Scientist: The target is a DUF1642 domain-containing protein from Enterococcus, possibly just one domain of it.

Target sequence: MNKQELTEMVKNAEVAAQTEINLIRRYKDEDSDYQRGRRNAYRDVATWIKDLDKVQKVMVPQFVADWIEHCKENATLTDCLKGYYEISDGEGAGSTDFQNWVVDNENDELTAKAWMFGYEVEKEPNFIVKVGNLYLIEPLGDTSDSTIRTTWNHKNAYEFTSYNMAQTHANKFGGEVEEVK

Starting 75-residue minibinder: MSFEDRLQNPEMRALAQEFAAWRARKFEERKARGEEGEMSEEELAENREFLRRLGFPPDAPPFQYRGLLRAARRL

Backbone model:
């Protein structure tokens, strides 16, 4: 049974329950709670069926999204998947970052899904420094060597936008860098 | 021209597998840093050397050797 067939079955069951509610109402029978319960349950199931598709939107890095949108405006799906195209003799557009990303992960199908069905953009990572079970809350330049300000709560950790800066701090304190998305 | 023909040569086969392994390792390193698509100058230089040894132009775009990498991974 496919999604469309299931959607129709659930809709038909909802309509059937609603029909019984209407018949009960017409005769002023006070016992319509069972049919209202059935109708509401089928409505809930219909909502859950619609939500199945939302879980499957592909996630792509921002630079992939930028290349896809560029190609949607200026090129074709084939050009997008190649990662470059010619505009005229000796002049073209391309994304070397996209080309490497596709080749290294075989992301052809992922890109095609993103093109045809849309995508969500992966959040750019920030980096935090963990020392043992504690997290650094201030960058090095704001503290003396005799005092390190830390927290148990990773949500209060200082977030570096540069991996290199986070790694430099981790190296000084014998810690490690963790990615935060 | 055929990637399958090139991979019948044992030296070319080993080199292609080394190239694929190197690219996979470097991708995982970049991914850990949040830099999935950007190759460093050192990575670009080594990529050019692999391409030269495999008989590709050193500035060949990844699309031109994608098939070789895919074939080498299957081995």
């Amino acid at each position: 049974m496919n999604k469309q067939e299931l959607t129709e079955m659930v809709k038909n069951a909802e309509v059937a329950a609603q029909t019984e509610i209407n018949l009960i109402r017409r005769y002023k029978d006070e016992d319509s709670d069972y049919q209202r319960g059935r109708r509401n349950a089928y409505r809930d199931v219909a909502t859950w069926i619609k939500d199945l598709d939302k879980v499957q939107k592909v996630m792509v890095p921002q630079f992939v999204a930028d290349w896809i949108e560029h190609c949607k405006e200026n090129a074709t799906l084939t050009d997008c998947l190649k990662g470059y195209y010619e505009i005229s003799d000796g002049e073209g557009a391309g994304s070397t970052d996209f080309q490497n990303w596709v080749v290294d992960n075989e992301n052809d199908e992922l890109t095609a899904k993103a093109w045809m069905f849309g995508y969500e953009v992966e959040k750019e990572p920030n980096f935090i420094v963990k020392v043992g079970n504690l997290y650094l809350i201030e960058p090095l330049g704001d503290t003396s060597d005799s005092t390190i300000r830390t927290t148990w709560n990773h949500k209060n950790a200082y977030e570096f936008t540069s991996y290199n800066m986070a790694q430099t701090h981790a190296n000084k304190f014998g810690g490690e860098v963790e990615e935060v998305k | 021209m055929s990637f399958e023909d090139r991979l019948q040569n044992p030296e070319m086969r080993a080199l292609a597998q080394e190239f694929a392994a190197w690219r996979a390792r470097k991708f995982e390193e970049r991914k850990a840093r949040g830099e999935e698509g950007e190759m460093s100058e050192e990575e670009l230089a080594e990529n050019r050397e692999f391409l030269r040894r495999l008989g590709f132009p050193p500035d060949a775009p990844p699309f031109q050797y994608r098939g070789l990498l895919r074939a080498a991974r299957r081995l």

How does it sit?

Colleague: The structures and outcomes here are all predicted, with no binding measured. The binder's second helix brings Arg23, Phe27 and Arg30 against a helical stretch of the target from Asn100 to Asn105. A binder loop passes the target's Asp97, and the fourth helix reaches the target's Val103, Glu106 and Asp108 through Arg66, Arg70 and Arg73.

Scientist: What happens in the first round, with the binder's glutamate 43 to serine?

Colleague: The prediction is essentially level with the start, which remains the best design so far. Position 43 is in the third helix, and neither side chain makes lasting contact with the target.

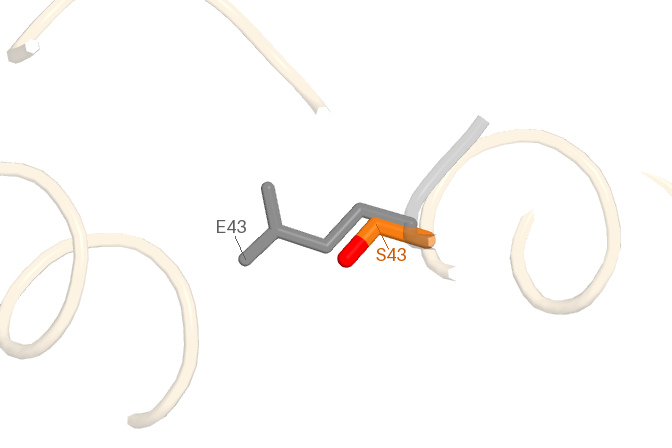
Glutamate 43 to serine has no target residue near enough to draw; close-ups show old side chains in gray, new ones in orange and target residues in blue. In every panel, a dashed line is a polar contact in that particular model; the text follows the consensus of the predictions, so the two can differ.

Scientist: What about glutamate 38 to leucine, in the loop?

Colleague: It comes out behind in the prediction. Glu38 lies near the target's Asp97, so losing its negative charge might seem helpful. But the leucine variant has no reliable placement on the target, and the contacts don't explain why.

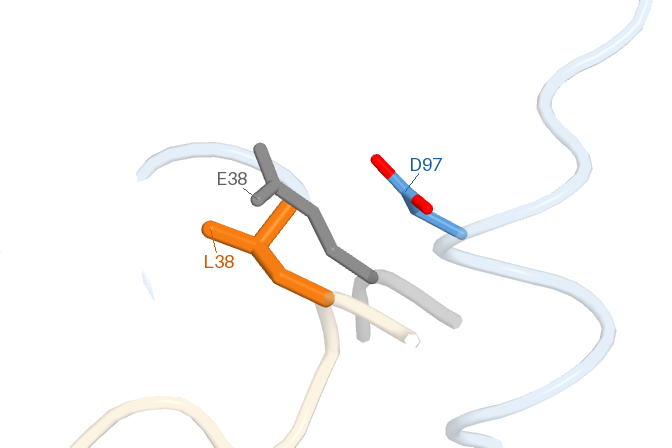
Glutamate 38 to leucine, with the target's Asp97.

Scientist: And arginine 23 to glutamate, in the second helix?

Colleague: That is predicted to bind far more weakly. Arg23 hydrogen-bonds to the target's Asn100 and forms a salt bridge with its Asp104. Glutamate would bring a negative charge to that aspartate, and the binding pose becomes uncertain.

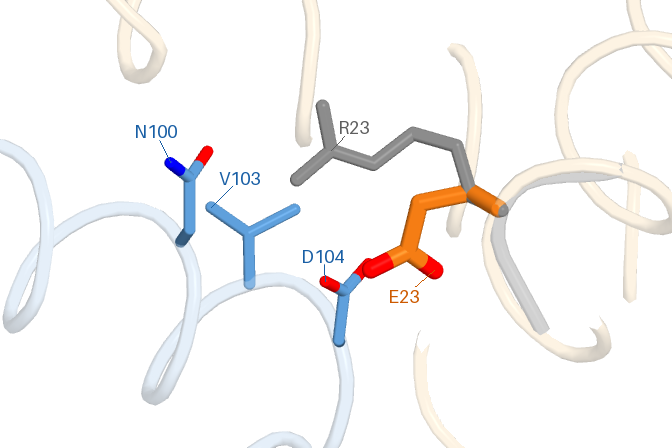
Arginine 23 to glutamate, overlaid on the starting pose, with the target's Asn100, Val103 and Asp104.

Scientist: How does glutamate 38 to tyrosine fare?

Colleague: It falls behind the start in the prediction, with no dependable pose. Like leucine, tyrosine removes the like charge near the target's Asp97. Perhaps this loop position suits a charged, water-friendly side chain better than either replacement.

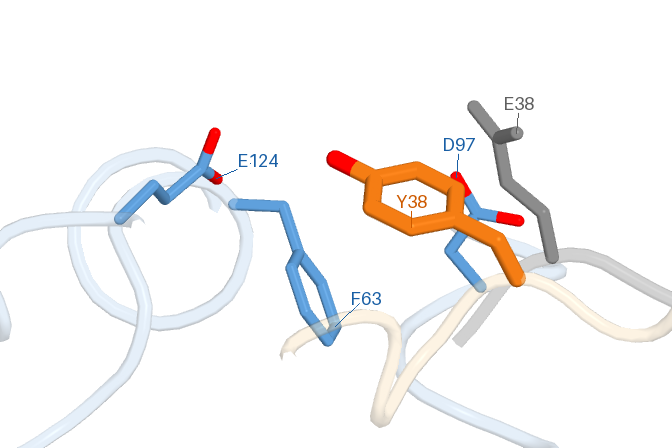
Glutamate 38 to tyrosine, with the target's Phe63, Asp97 and Glu124.

Scientist: What does arginine 23 to phenylalanine do?

Colleague: Predicted binding is much weaker, and the placement is unclear. The ring offers bulk, but cannot replace arginine's hydrogen bond to the target's Asn100 or its charge pairing with Asp104.

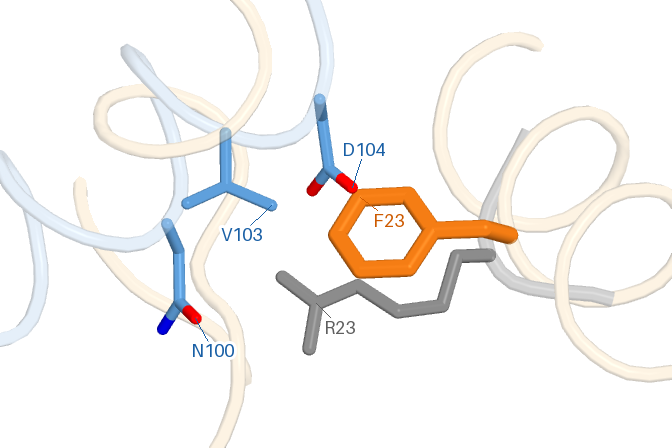
Arginine 23 to phenylalanine, overlaid on the starting pose, with the target's Asn100, Val103 and Asp104.

Scientist: And arginine 23 to leucine?

Colleague: It comes out far behind in the prediction, without a settled pose. Leucine generally suits a helix, but has nothing polar to offer the target's Asn100 and Asp104.

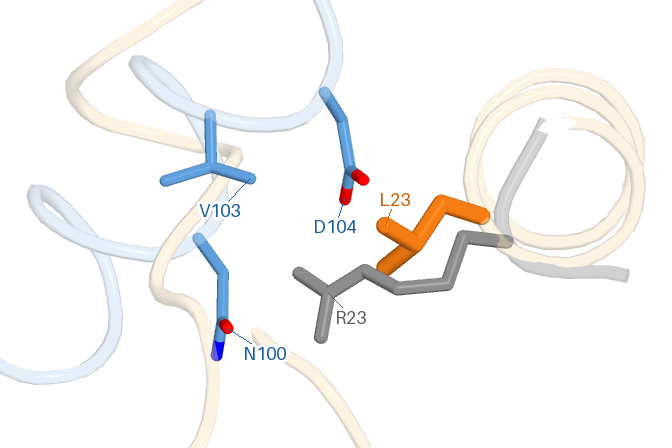
Arginine 23 to leucine, overlaid on the starting pose, with the target's Asn100, Val103 and Asp104.

Scientist: What about arginine 23 to serine?

Colleague: This mutation is also predicted to bind far more weakly, with no clear placement. Serine can hydrogen-bond, but is short and neutral. All four replacements give up a long, positive side chain, which suggests that reaching the target's Asn100 and Asp104 takes both length and charge.

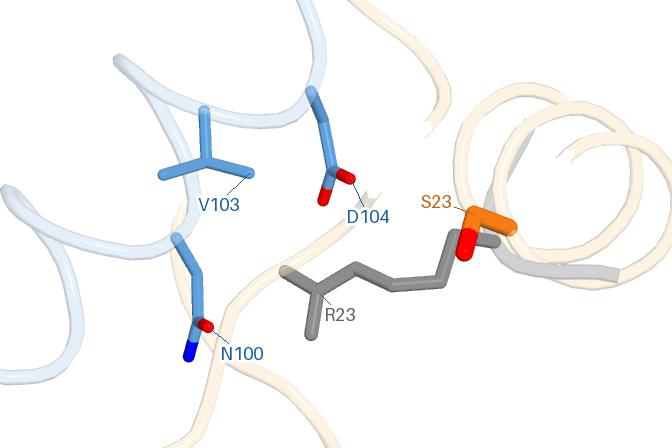
Arginine 23 to serine, overlaid on the starting pose, with the target's Asn100, Val103 and Asp104.

Scientist: In the loop, how does glycine 37 to asparagine do?

Colleague: The prediction puts it behind the start. Gly37 only grazes the target's Phe63 and Asp97, and with asparagine the pose is uncertain. The loop may need glycine's flexibility or small size, though such light contacts can't settle that.

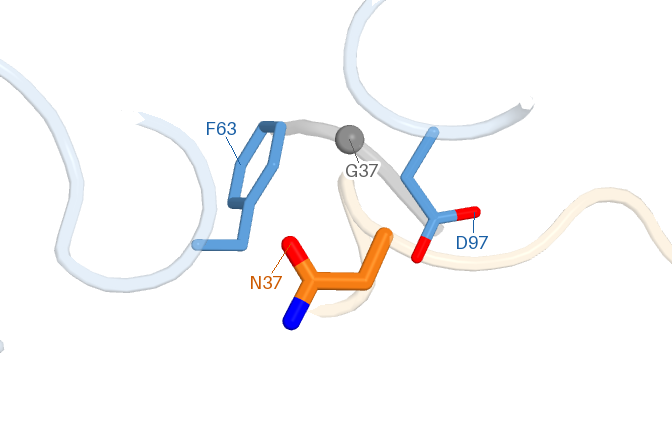
Glycine 37 to asparagine, with the target's Phe63 and Asp97.

Scientist: What comes of proline 61 to glutamine, just before the fourth helix?

Colleague: Predicted binding is about the same, so the mutation isn't kept. Pro61 brushes the target's Tyr84 and Gln99, whereas glutamine hydrogen-bonds to Gln99. The backbone of the binder's Phe63 also bonds to Gln99, and the binder's Glu36 settles against the target's Phe63. However, the binder's Met39 leaves the target's Asn100, and the binder's Pro62 leaves Val103. The gains and losses may simply cancel.

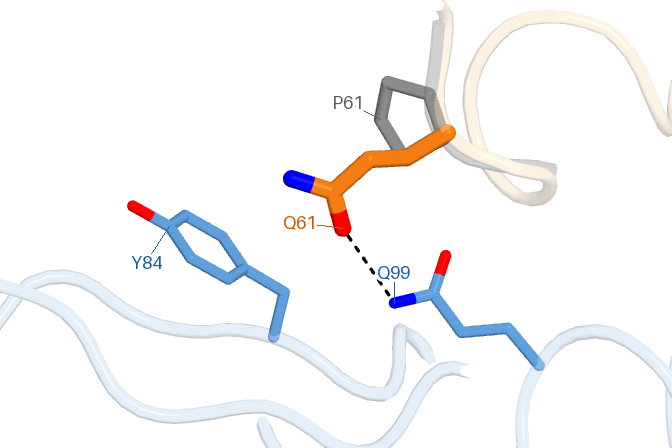
Proline 61 to glutamine, with the target's Tyr84 and Gln99.

Scientist: And arginine 70 to glutamate, in the fourth helix?

Colleague: It is predicted to bind more weakly. Arg70 forms a salt bridge with the target's Asp108. The glutamate variant has no trustworthy pose, plausibly because that attraction turns into repulsion.

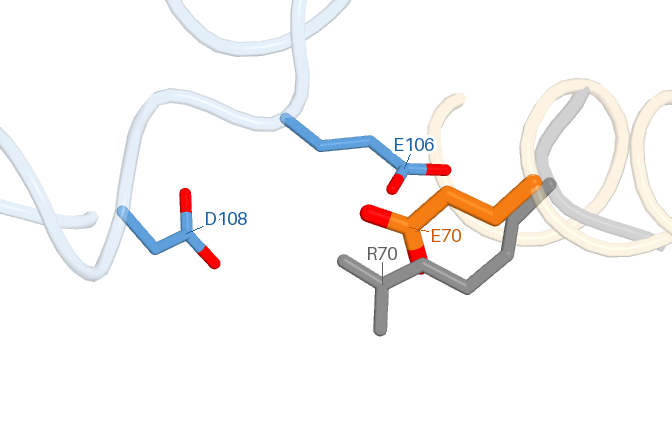
Arginine 70 to glutamate, with the target's Glu106 and Asp108.

Scientist: What about arginine 30 to methionine, in the second helix?

Colleague: That lands far behind in the prediction. Arg30, like Arg23, forms a salt bridge with the target's Asp104. Methionine is long and flexible but uncharged, and the pose becomes doubtful, so length alone seems insufficient.

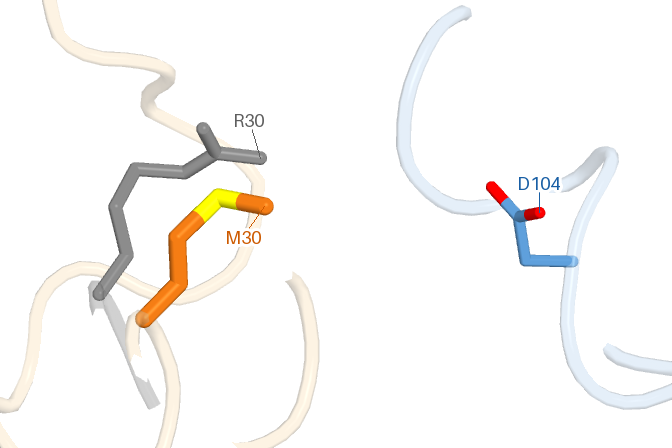
Arginine 30 to methionine, with the target's Asp104.

Scientist: How about arginine 30 to asparagine?

Colleague: Much weaker binding is predicted, again with no firm placement. A short, neutral amide apparently cannot stand in for the salt bridge to the target's Asp104. The start is still the best design so far.

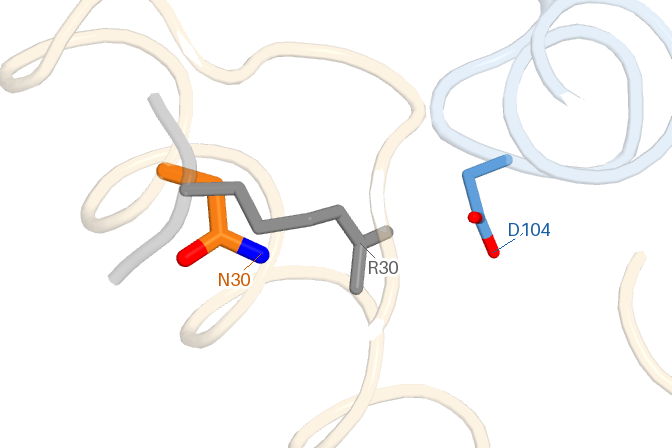
Arginine 30 to asparagine, with the target's Asp104.

Scientist: In the same helix, what does phenylalanine 27 to asparagine do?

Colleague: It comes out far ahead in the prediction and becomes the best design so far. Phe27 rests against the target's Trp101, Asp104 and Asn105. Asn27 gives up Trp101, stays against Asp104 and hydrogen-bonds to Asn105. Elsewhere, the binder's Lys31 gains a hydrogen bond to Asn105, its Gly37 backbone bonds to Asn100, and its Arg73 forms a salt bridge with Asp104. A small amide probably suits this largely polar patch better than a bulky ring, and may let other binder residues settle in.

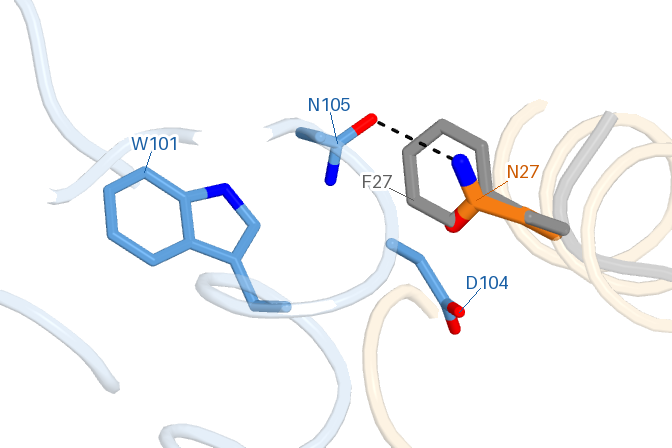
Phenylalanine 27 to asparagine, with the target's Trp101, Asp104 and Asn105.

Scientist: With Asn27 in place, what about arginine 30 to alanine?

Colleague: It is predicted to bind far more weakly than the best design so far, and isn't kept. The salt bridge to the target's Asp104 goes, and no convincing pose emerges. As with methionine and asparagine, the missing positive charge is the likely cause.

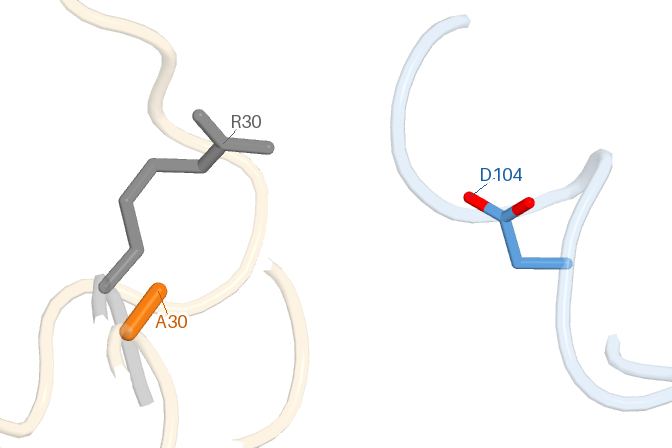
Arginine 30 to alanine, with the target's Asp104.

Scientist: And arginine 66 to aspartate, in the fourth helix of the Asn27 design?

Colleague: This one is predicted to bind more tightly, and is kept. Arg66 lies against the target's Val103 and forms a salt bridge with Asp108; Asp66 retains only the Val103 contact. The binder's Arg70 now also leans on the target's Glu106, while its Arg73 loses the bridge to Asp104. These contacts don't readily explain the gain. Possibly the aspartate, a helical turn from Arg70, steadies that side chain and eases the crowding of positive charges.

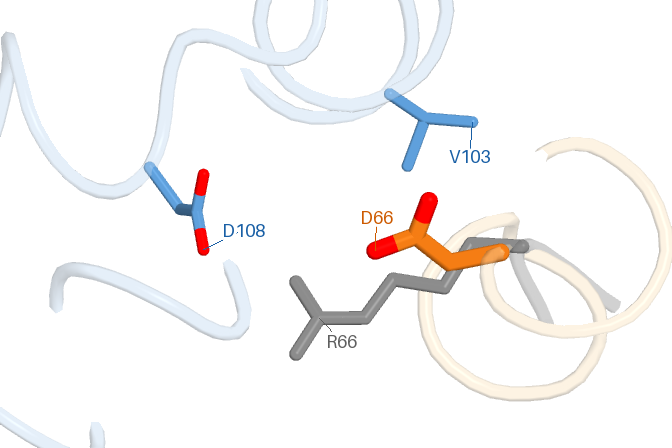
Arginine 66 to aspartate, with the target's Val103 and Asp108.

Scientist: Which design is best overall?

Colleague: The one combining phenylalanine 27 to asparagine with arginine 66 to aspartate. It comes out far ahead of the start in the prediction, and its modelled interface is well defined.

Final sequence: MSFEDRLQNPEMRALAQEFAAWRARKNEERKARGEEGEMSEEELAENREFLRRLGFPPDAPPFQYDGLLRAARRL

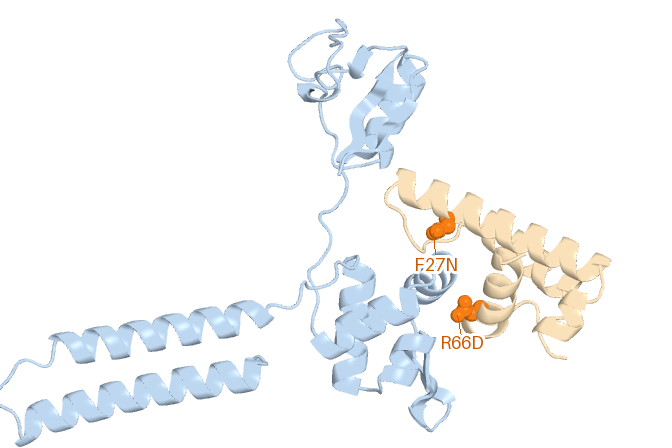
The final complex, with the target pale blue, the binder pale orange and the side chains that differ from the start as orange spheres.

Scientist: So what does this target want from a binder?

Colleague: The predictions favor long, positive side chains facing its acidic residues: the binder's Arg23 and Arg30 at the target's Asp104, and Arg70 at Asp108. At binder position 27 they favor a small amide that hydrogen-bonds to the target's Asn105, and at 66 they prefer aspartate to arginine, so not every salt bridge is worth keeping. The binder's Arg73 pairs with the target's Glu106, and its Pro62 and Phe63 supply packing, though none of the rounds varies them.

The predictions argue against neutral residues at binder positions 23 and 30, glutamate at 23 or 70, and phenylalanine at 27. In the loop, they favor Gly37 over asparagine, and Glu38 over leucine or tyrosine despite the like charge nearby.